The binder covered a surface of β-strands and an adjoining loop on the zinc-finger domain-containing protein of an Actinomycetes IS204/IS1001/IS1096/IS1165 transposase. Arginines mingled there with aromatic and aliphatic side chains. The binder itself was a helical miniprotein of 66 residues. However believable they seem, the structures and binding effects described here were computed and not measured.

Target sequence: MSHATFGAPDLTTFCNLDALGLEVAGQRVDVRRAVLECHVVEADDSCRSCGGRGRPLGTASRRLAHEPFGGRPTTLLVRIRRYRCTACARFWSQDTSAAAEPRAKVSRGGLGWALRALVVDHLSVSRIAGGEPVKLFV

Starting binder: MKKFKELYKKYGPEKAFNLLEDALDDGKISRAAYKFGMRFINSNGKPEDADELDEAAEVLMRNYLN

Co-folded model of the target and the binder:
Amino acid sequence: MSHATFGAPDLTTFCNLDALGLEVAGQRVDVRRAVLECHVVEADDSCRSCGGRGRPLGTASRRLAHEPFGGRPTTLLVRIRRYRCTACARFWSQDTSAAAEPRAKVSRGGLGWALRALVVDHLSVSRIAGGEPVKLFV
Amino acid sequence: MKKFKELYKKYGPEKAFNLLEDALDDGKISRAAYKFGMRFINSNGKPEDADELDEAAEVLMRNYLN
Repeated sequence: MSHATFGAPDLTTFCNLDALGLEVAGQRVDVRRAVLECHVVEADDSCRSCGGRGRPLGTASRRLAHEPFGGRPTTLLVRIRRYRCTACARFWSQDTSAAAEPRAKVSRGGLGWALRALVVDHLSVSRIAGGEPVKLFV
Repeated sequence: MKKFKELYKKYGPEKAFNLLEDALDDGKISRAAYKFGMRFINSNGKPEDADELDEAAEVLMRNYLN
């Protein structure tokens, strides 16, 4: 499926990351897995307490298991910016709740896929259709 | 009981914030401890006494500070 239409910008939509509030910035793919380097689309650089501008304090990377890409187990490395308000001194980080529950190791997309796979495995032993059955990686 | 307050005074609010974030990401502190620490920092040092916060301070000192 390597077309000119599958450039790096297309991976955000293709991997269902736009619903998670994420955008792909880079990728690493080998024979056994894919890693997608993402950032949070919303800057979240306005203070919720006073509306002041957030000054950057650095970034962190959050690792989330996602649904498979190209038949491979897929991991998201989500870059998260940290801020301090220049007006009221409050601290915060970019909001990742659209991507995953707090402290979760699985994205919301990965969770949905895993739950569907569990249901399919229980229902479809006698109903595998056409060549390869649908698997967690696919 | 006031160990996190001493850490905050010694290292400042920016360092304390980054330490809490790093420790949460590393799985070294509980979500409860993180919430209490963030309330402390964002309330400009108005403490709530919580065992979780003193425990977090010990973890931060042991794993990230000397």

The model could not place the starting design on the target with confidence. That design served as the initial running best, and each mutant was built on, and compared with, the running best of the moment.

K35E, in the binder's third helix, left predicted affinity about where it was. The swap reversed a charge, but neither version had a reliable position on the target, so there were no contacts to interpret.

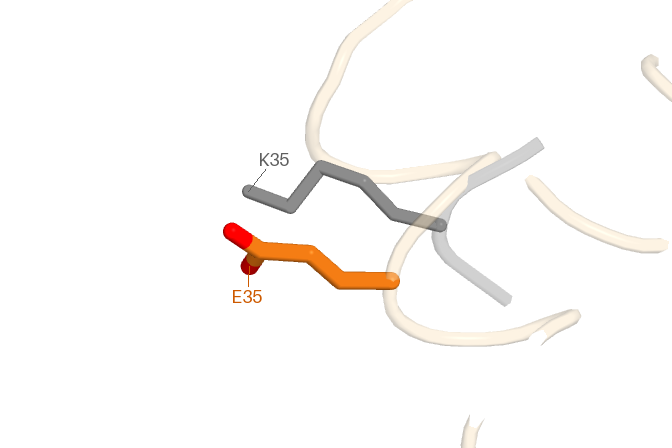
K35E is shown with no target residue near enough to draw; in the close-ups, old side chains are gray, new ones orange and target residues blue. Only one of the repeated predictions is pictured each time, with dashes for its possible hydrogen bonds; a bond that most other predictions lack is treated as absent in the text.

N42I was predicted to diminish binding. It replaced a polar amide in the third helix with a branched hydrocarbon. The placement remained uncertain, and contacts could not explain the decline.

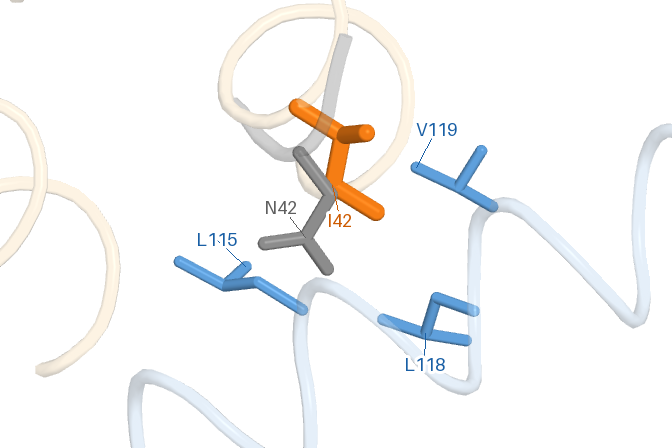
N42I is shown near target L115, L118 and V119, with the old binder laid onto the new pose.

With D25N, predicted affinity rose sharply. The model now settled on a definite arrangement, with N25 of the second helix resting against target R62. Trading an acid for an amide keeps the size but removes the charge, which may have made this position easier to bury. That contact alone hardly explained so large a gain. This mutant became the running best.

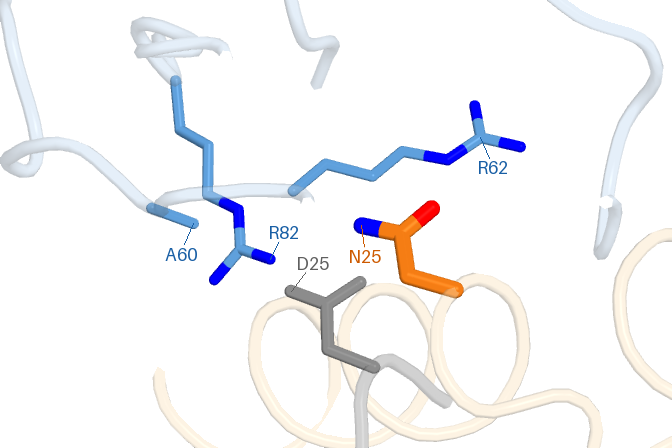
D25N is shown with target A60, R62 and R82.

D22N was predicted to be tolerated, with no real change. In the second helix, D22 had formed a salt bridge with target R82, and N22 made a hydrogen bond to the same arginine. Binder E14 also lost its salt bridge to target R84. A short, neutral partner apparently served R82 about as well as a charged one, but the swap was not kept.

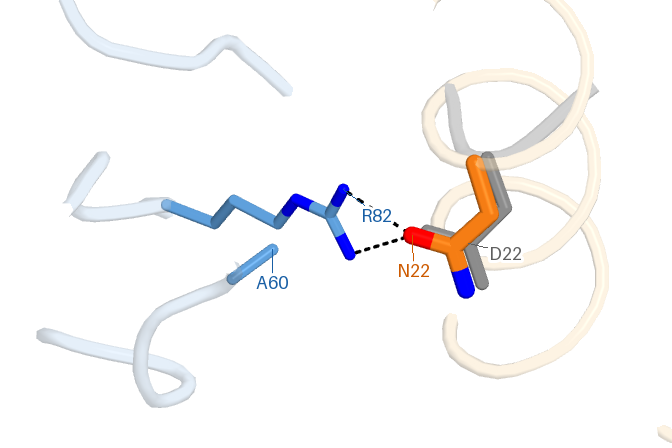
D22N is shown with target A60 and R82.

The predicted effect of E21L was negative. E21, also in the second helix, had lain against target R82 and hydrogen-bonded to S93. Leucine touched target A60, R82 and S93 but could not make that bond. Elsewhere, binder N18 gained packing against R82, while binder E14 lost its salt bridge to R84 and binder L24 its contact with R103. The added nonpolar contact probably failed to repay these losses.

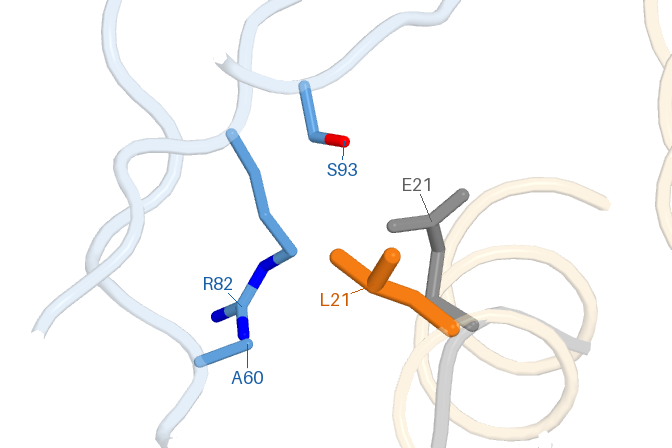
E21L is shown with target A60, R82 and S93.

F17M made the binder far less likely to bind, by the model. From the second helix, the ring of F17 had nestled against target L57, R82, F91 and W92. With methionine, the binder no longer had a dependable placement. Hydrophobicity alone seemed insufficient, perhaps because a slim, flexible chain cannot replace a broad, rigid ring.

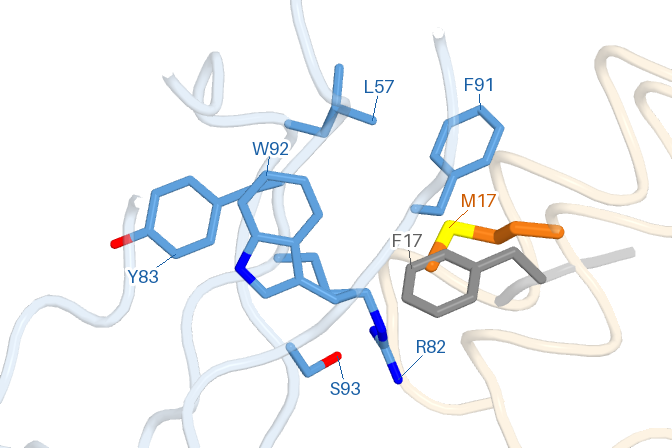
F17M is shown with target L57, R82, Y83, F91, W92 and S93.

G27Q made little difference to predicted affinity. This glycine, in the loop after the second helix, had used its backbone to hydrogen-bond with target R103. Glutamine kept that bond, added one to the backbone of R103, and leaned on R103 and K105. Binder N25 also gained a hydrogen bond to the backbone of target S61. The extra contacts brought no net benefit, and glycine stayed.

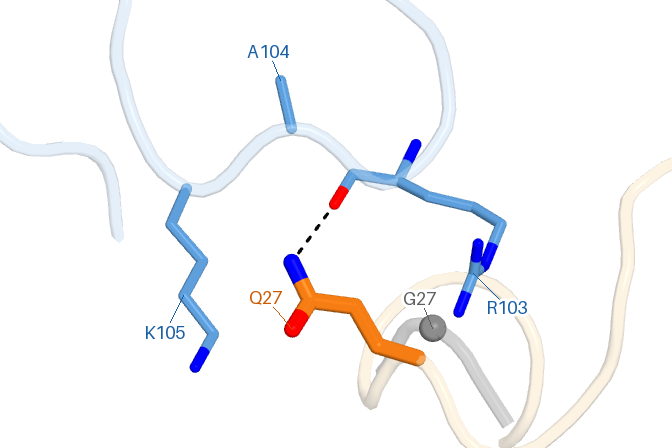
G27Q is shown with target R103, A104 and K105.

Predicted affinity fell steeply with E14F. Early in the second helix, E14 had formed salt bridges with target R55 and R84 while touching L57 and F91. Phenylalanine lay against L57, R84 and F91 but offered the arginines no polar partner. A purely nonpolar ring was probably a poor match for those charged neighbours.

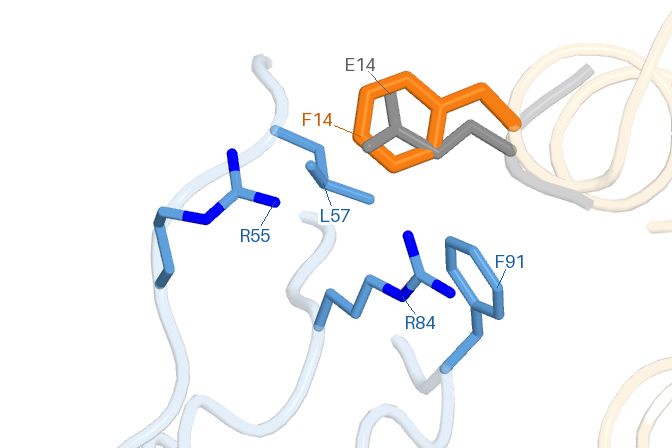
E14F is shown with target R55, L57, R84 and F91.

F17N was predicted to be severely damaging. A small polar amide replaced the ring that had met target L57, R82, F91 and W92, and the model again could not position the binder reliably. Together with the methionine result, this suggested that the interface depended on a large, flat side chain here.

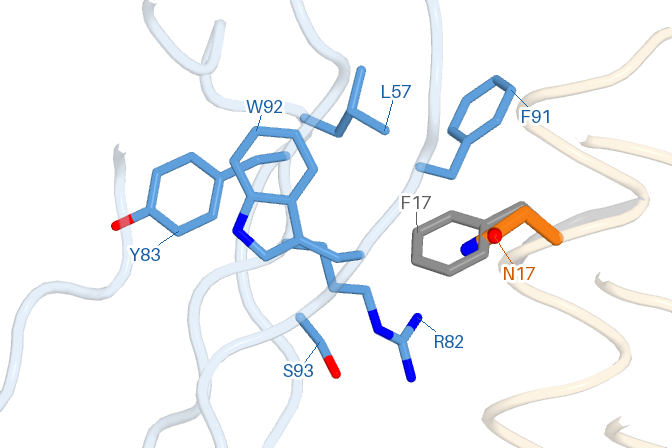
F17N is shown laid onto the earlier design's pose, with target L57, R82, Y83, F91, W92 and S93.

G27D lowered predicted affinity. Aspartate formed salt bridges with target R103 and K105, but the backbone hydrogen bond to R103 disappeared. Binder E14 gained contact with target R84, and binder N25 bonded to the backbone of target S61. Since glycine and glutamine both kept the backbone bond to R103 and fared better, it may have been worth more than the exposed charge pairs.

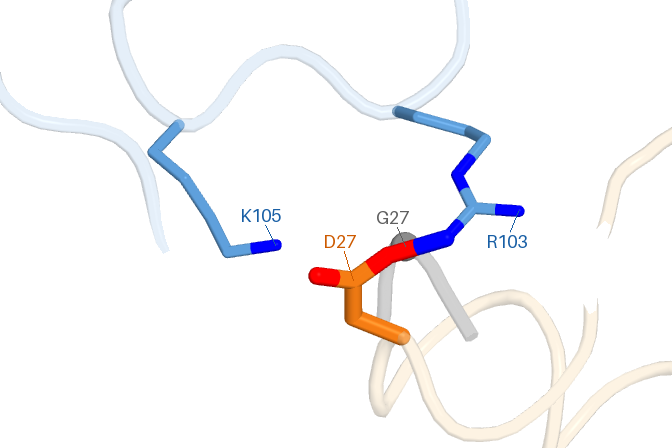
G27D is shown with target R103 and K105.

N18H was predicted to boost binding. N18, in the second helix, had hydrogen-bonded to target R82, and histidine kept such a bond while also lying against the arginine. A flat, polar ring suits a guanidinium group in both ways, which plausibly accounted for the gain. It came even though binder E14 lost its salt bridges to target R55 and R84. The mutant, carrying N18H/D25N, became the running best.

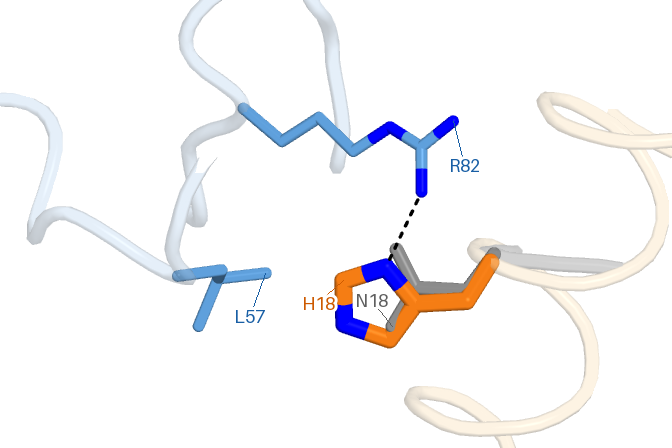
N18H is shown with target L57 and R82.

I29V was predicted to be advantageous. Both isoleucine and valine at this loop position hydrogen-bonded to target R103 through the backbone, so the contacts did not explain the improvement. The smaller side chain may have let the loop settle more comfortably. The running best now carried N18H/D25N/I29V.

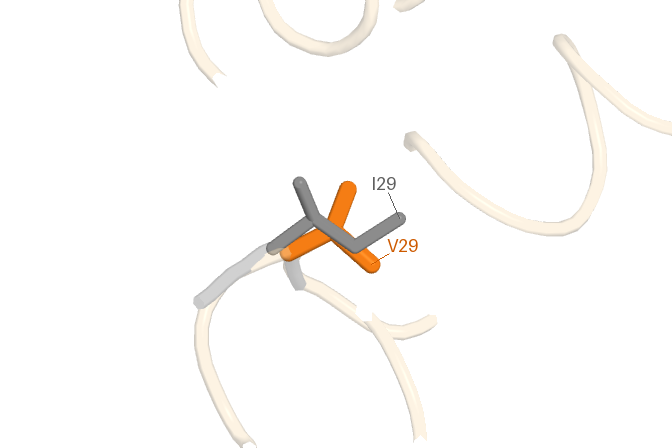
I29V is shown with no target residue near enough to draw.

For L24Y, the predicted effect was strongly negative. Leucine, late in the second helix, had rested against target R103. Tyrosine did too, but binder R31 lost its own contact with that arginine. The bulkier ring may have crowded the spot where the binder met the target's loop.

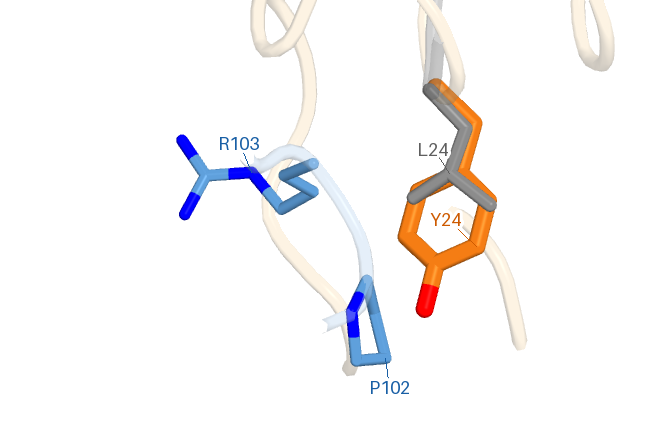
L24Y is shown with target P102 and R103.

By the model, F36H left the binder about as likely to bind as before. Neither ring at this third-helix position made lasting contact with the target, which fitted the neutral result. Phenylalanine was retained.

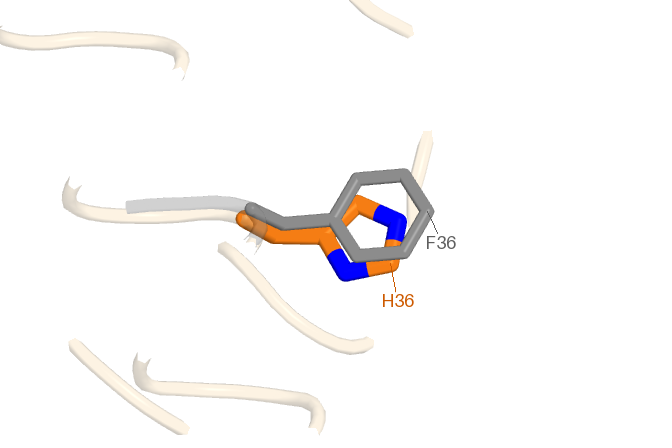
F36H is shown with no target residue near enough to draw.

Predicted affinity fell with D22E. Aspartate had held a salt bridge with target R82, whereas the longer glutamate only grazed it. Binder D26 gained a backbone hydrogen bond to target K105, without making up the loss. Because asparagine had been tolerated here, length appeared to matter more than charge.

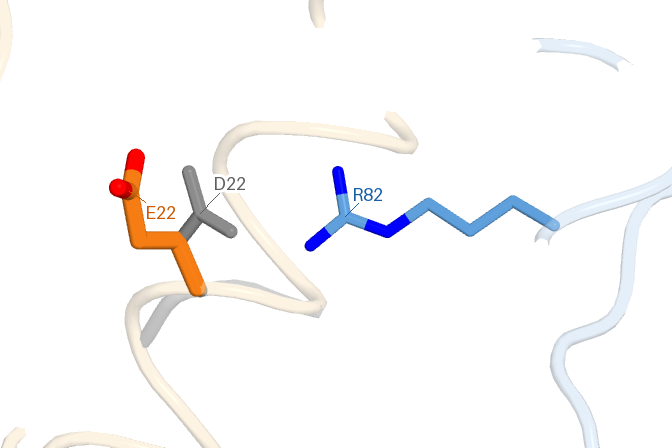
D22E is shown with target R82.

K9R had no appreciable predicted effect. The swap preserved a positive charge in the first helix, where neither side chain consistently reached the target. The backbone bond between binder D26 and target K105 appeared here too, but the running best was unchanged.

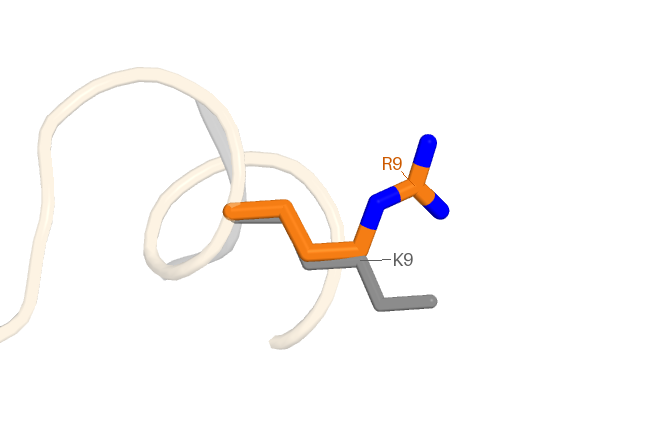
K9R is shown with no target residue near enough to draw.

N63H was predicted to be neutral. This fourth-helix position had no persistent contact with the target as either asparagine or histidine, and the swap was not carried forward.

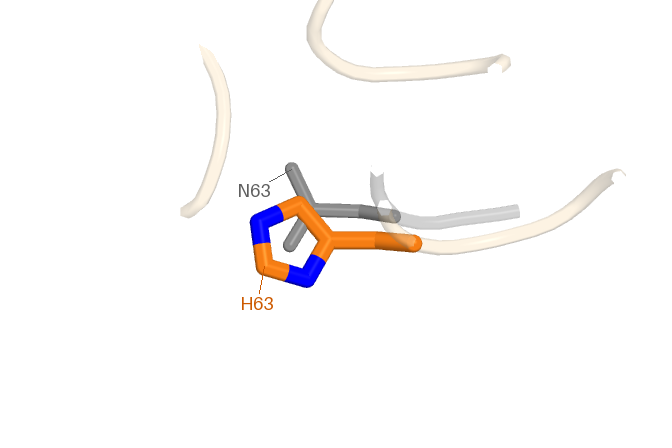
N63H is shown with no target residue near enough to draw.

With E14Y, predicted affinity held roughly steady. In this running best, E14 touched target L57 and F91 but no longer formed salt bridges. Tyrosine kept those contacts, lay against R84 and hydrogen-bonded to R55 and R84. Its hydroxyl may have supplied the polar partner that phenylalanine lacked, although the two rings were tried in different backgrounds, which weakened the comparison. Glutamate stayed.

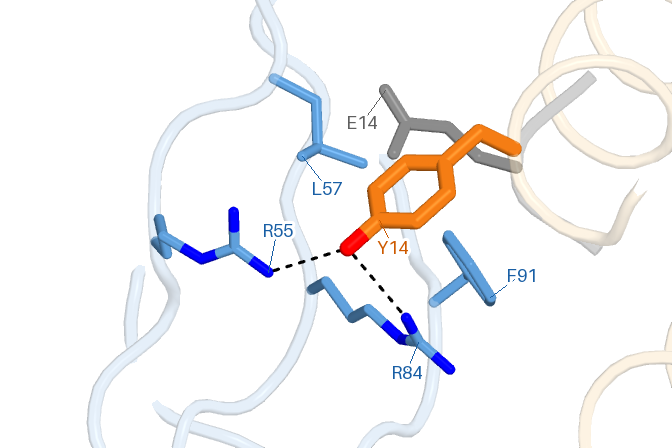
E14Y is shown with target R55, L57, R84 and F91.

The best design overall was N18H/D25N/I29V, with a confidently modelled interface and far better predicted binding than the start.

Final binder: MKKFKELYKKYGPEKAFHLLEDALNDGKVSRAAYKFGMRFINSNGKPEDADELDEAAEVLMRNYLN

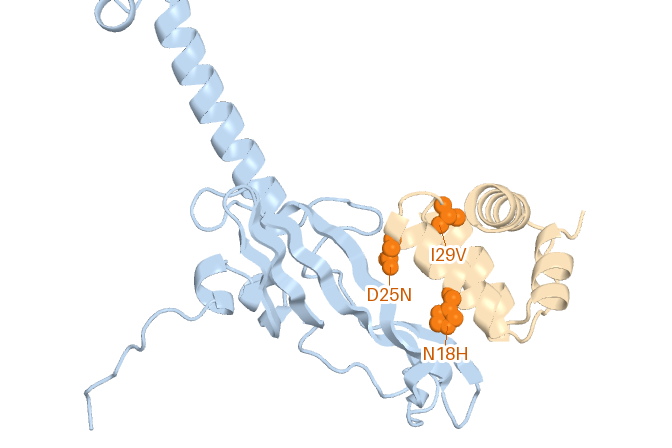
The whole final complex is shown with the target pale blue, the binder pale orange and the side chains that differ from the start as orange spheres.

The predictions favored an interface carried by the binder's second helix. They called for the aromatic ring of F17 against target L57, R82, F91 and W92. Around target R82, they favored a polar ring at binder position 18, a short acid or amide at 22, and a glutamate at 21 that could hydrogen-bond to target S93. Position 25, beside target R62, did much better with a neutral amide than with an acid. Position 14 accepted glutamate or tyrosine, both combining a packing surface with a polar tip.

At the target's loop, the predictions favored backbone hydrogen bonds to R103 from binder positions 27 and 29, with glycine or glutamine at the former, valine at the latter and leucine nearby at 24. Binder R31 met target P102 and R103, while binder P13, I41 and N42 gathered around target F91, though of these only position 42 was varied, and before there was a reliable placement.

The swaps to avoid, by the model, were those that removed the ring at 17, put a purely nonpolar side chain at 14, 21 or 42, lengthened 22, enlarged 24 or placed aspartate at 27. On this arginine-rich surface, the predictions favored good fit and preserved hydrogen bonds over simply adding negative charge.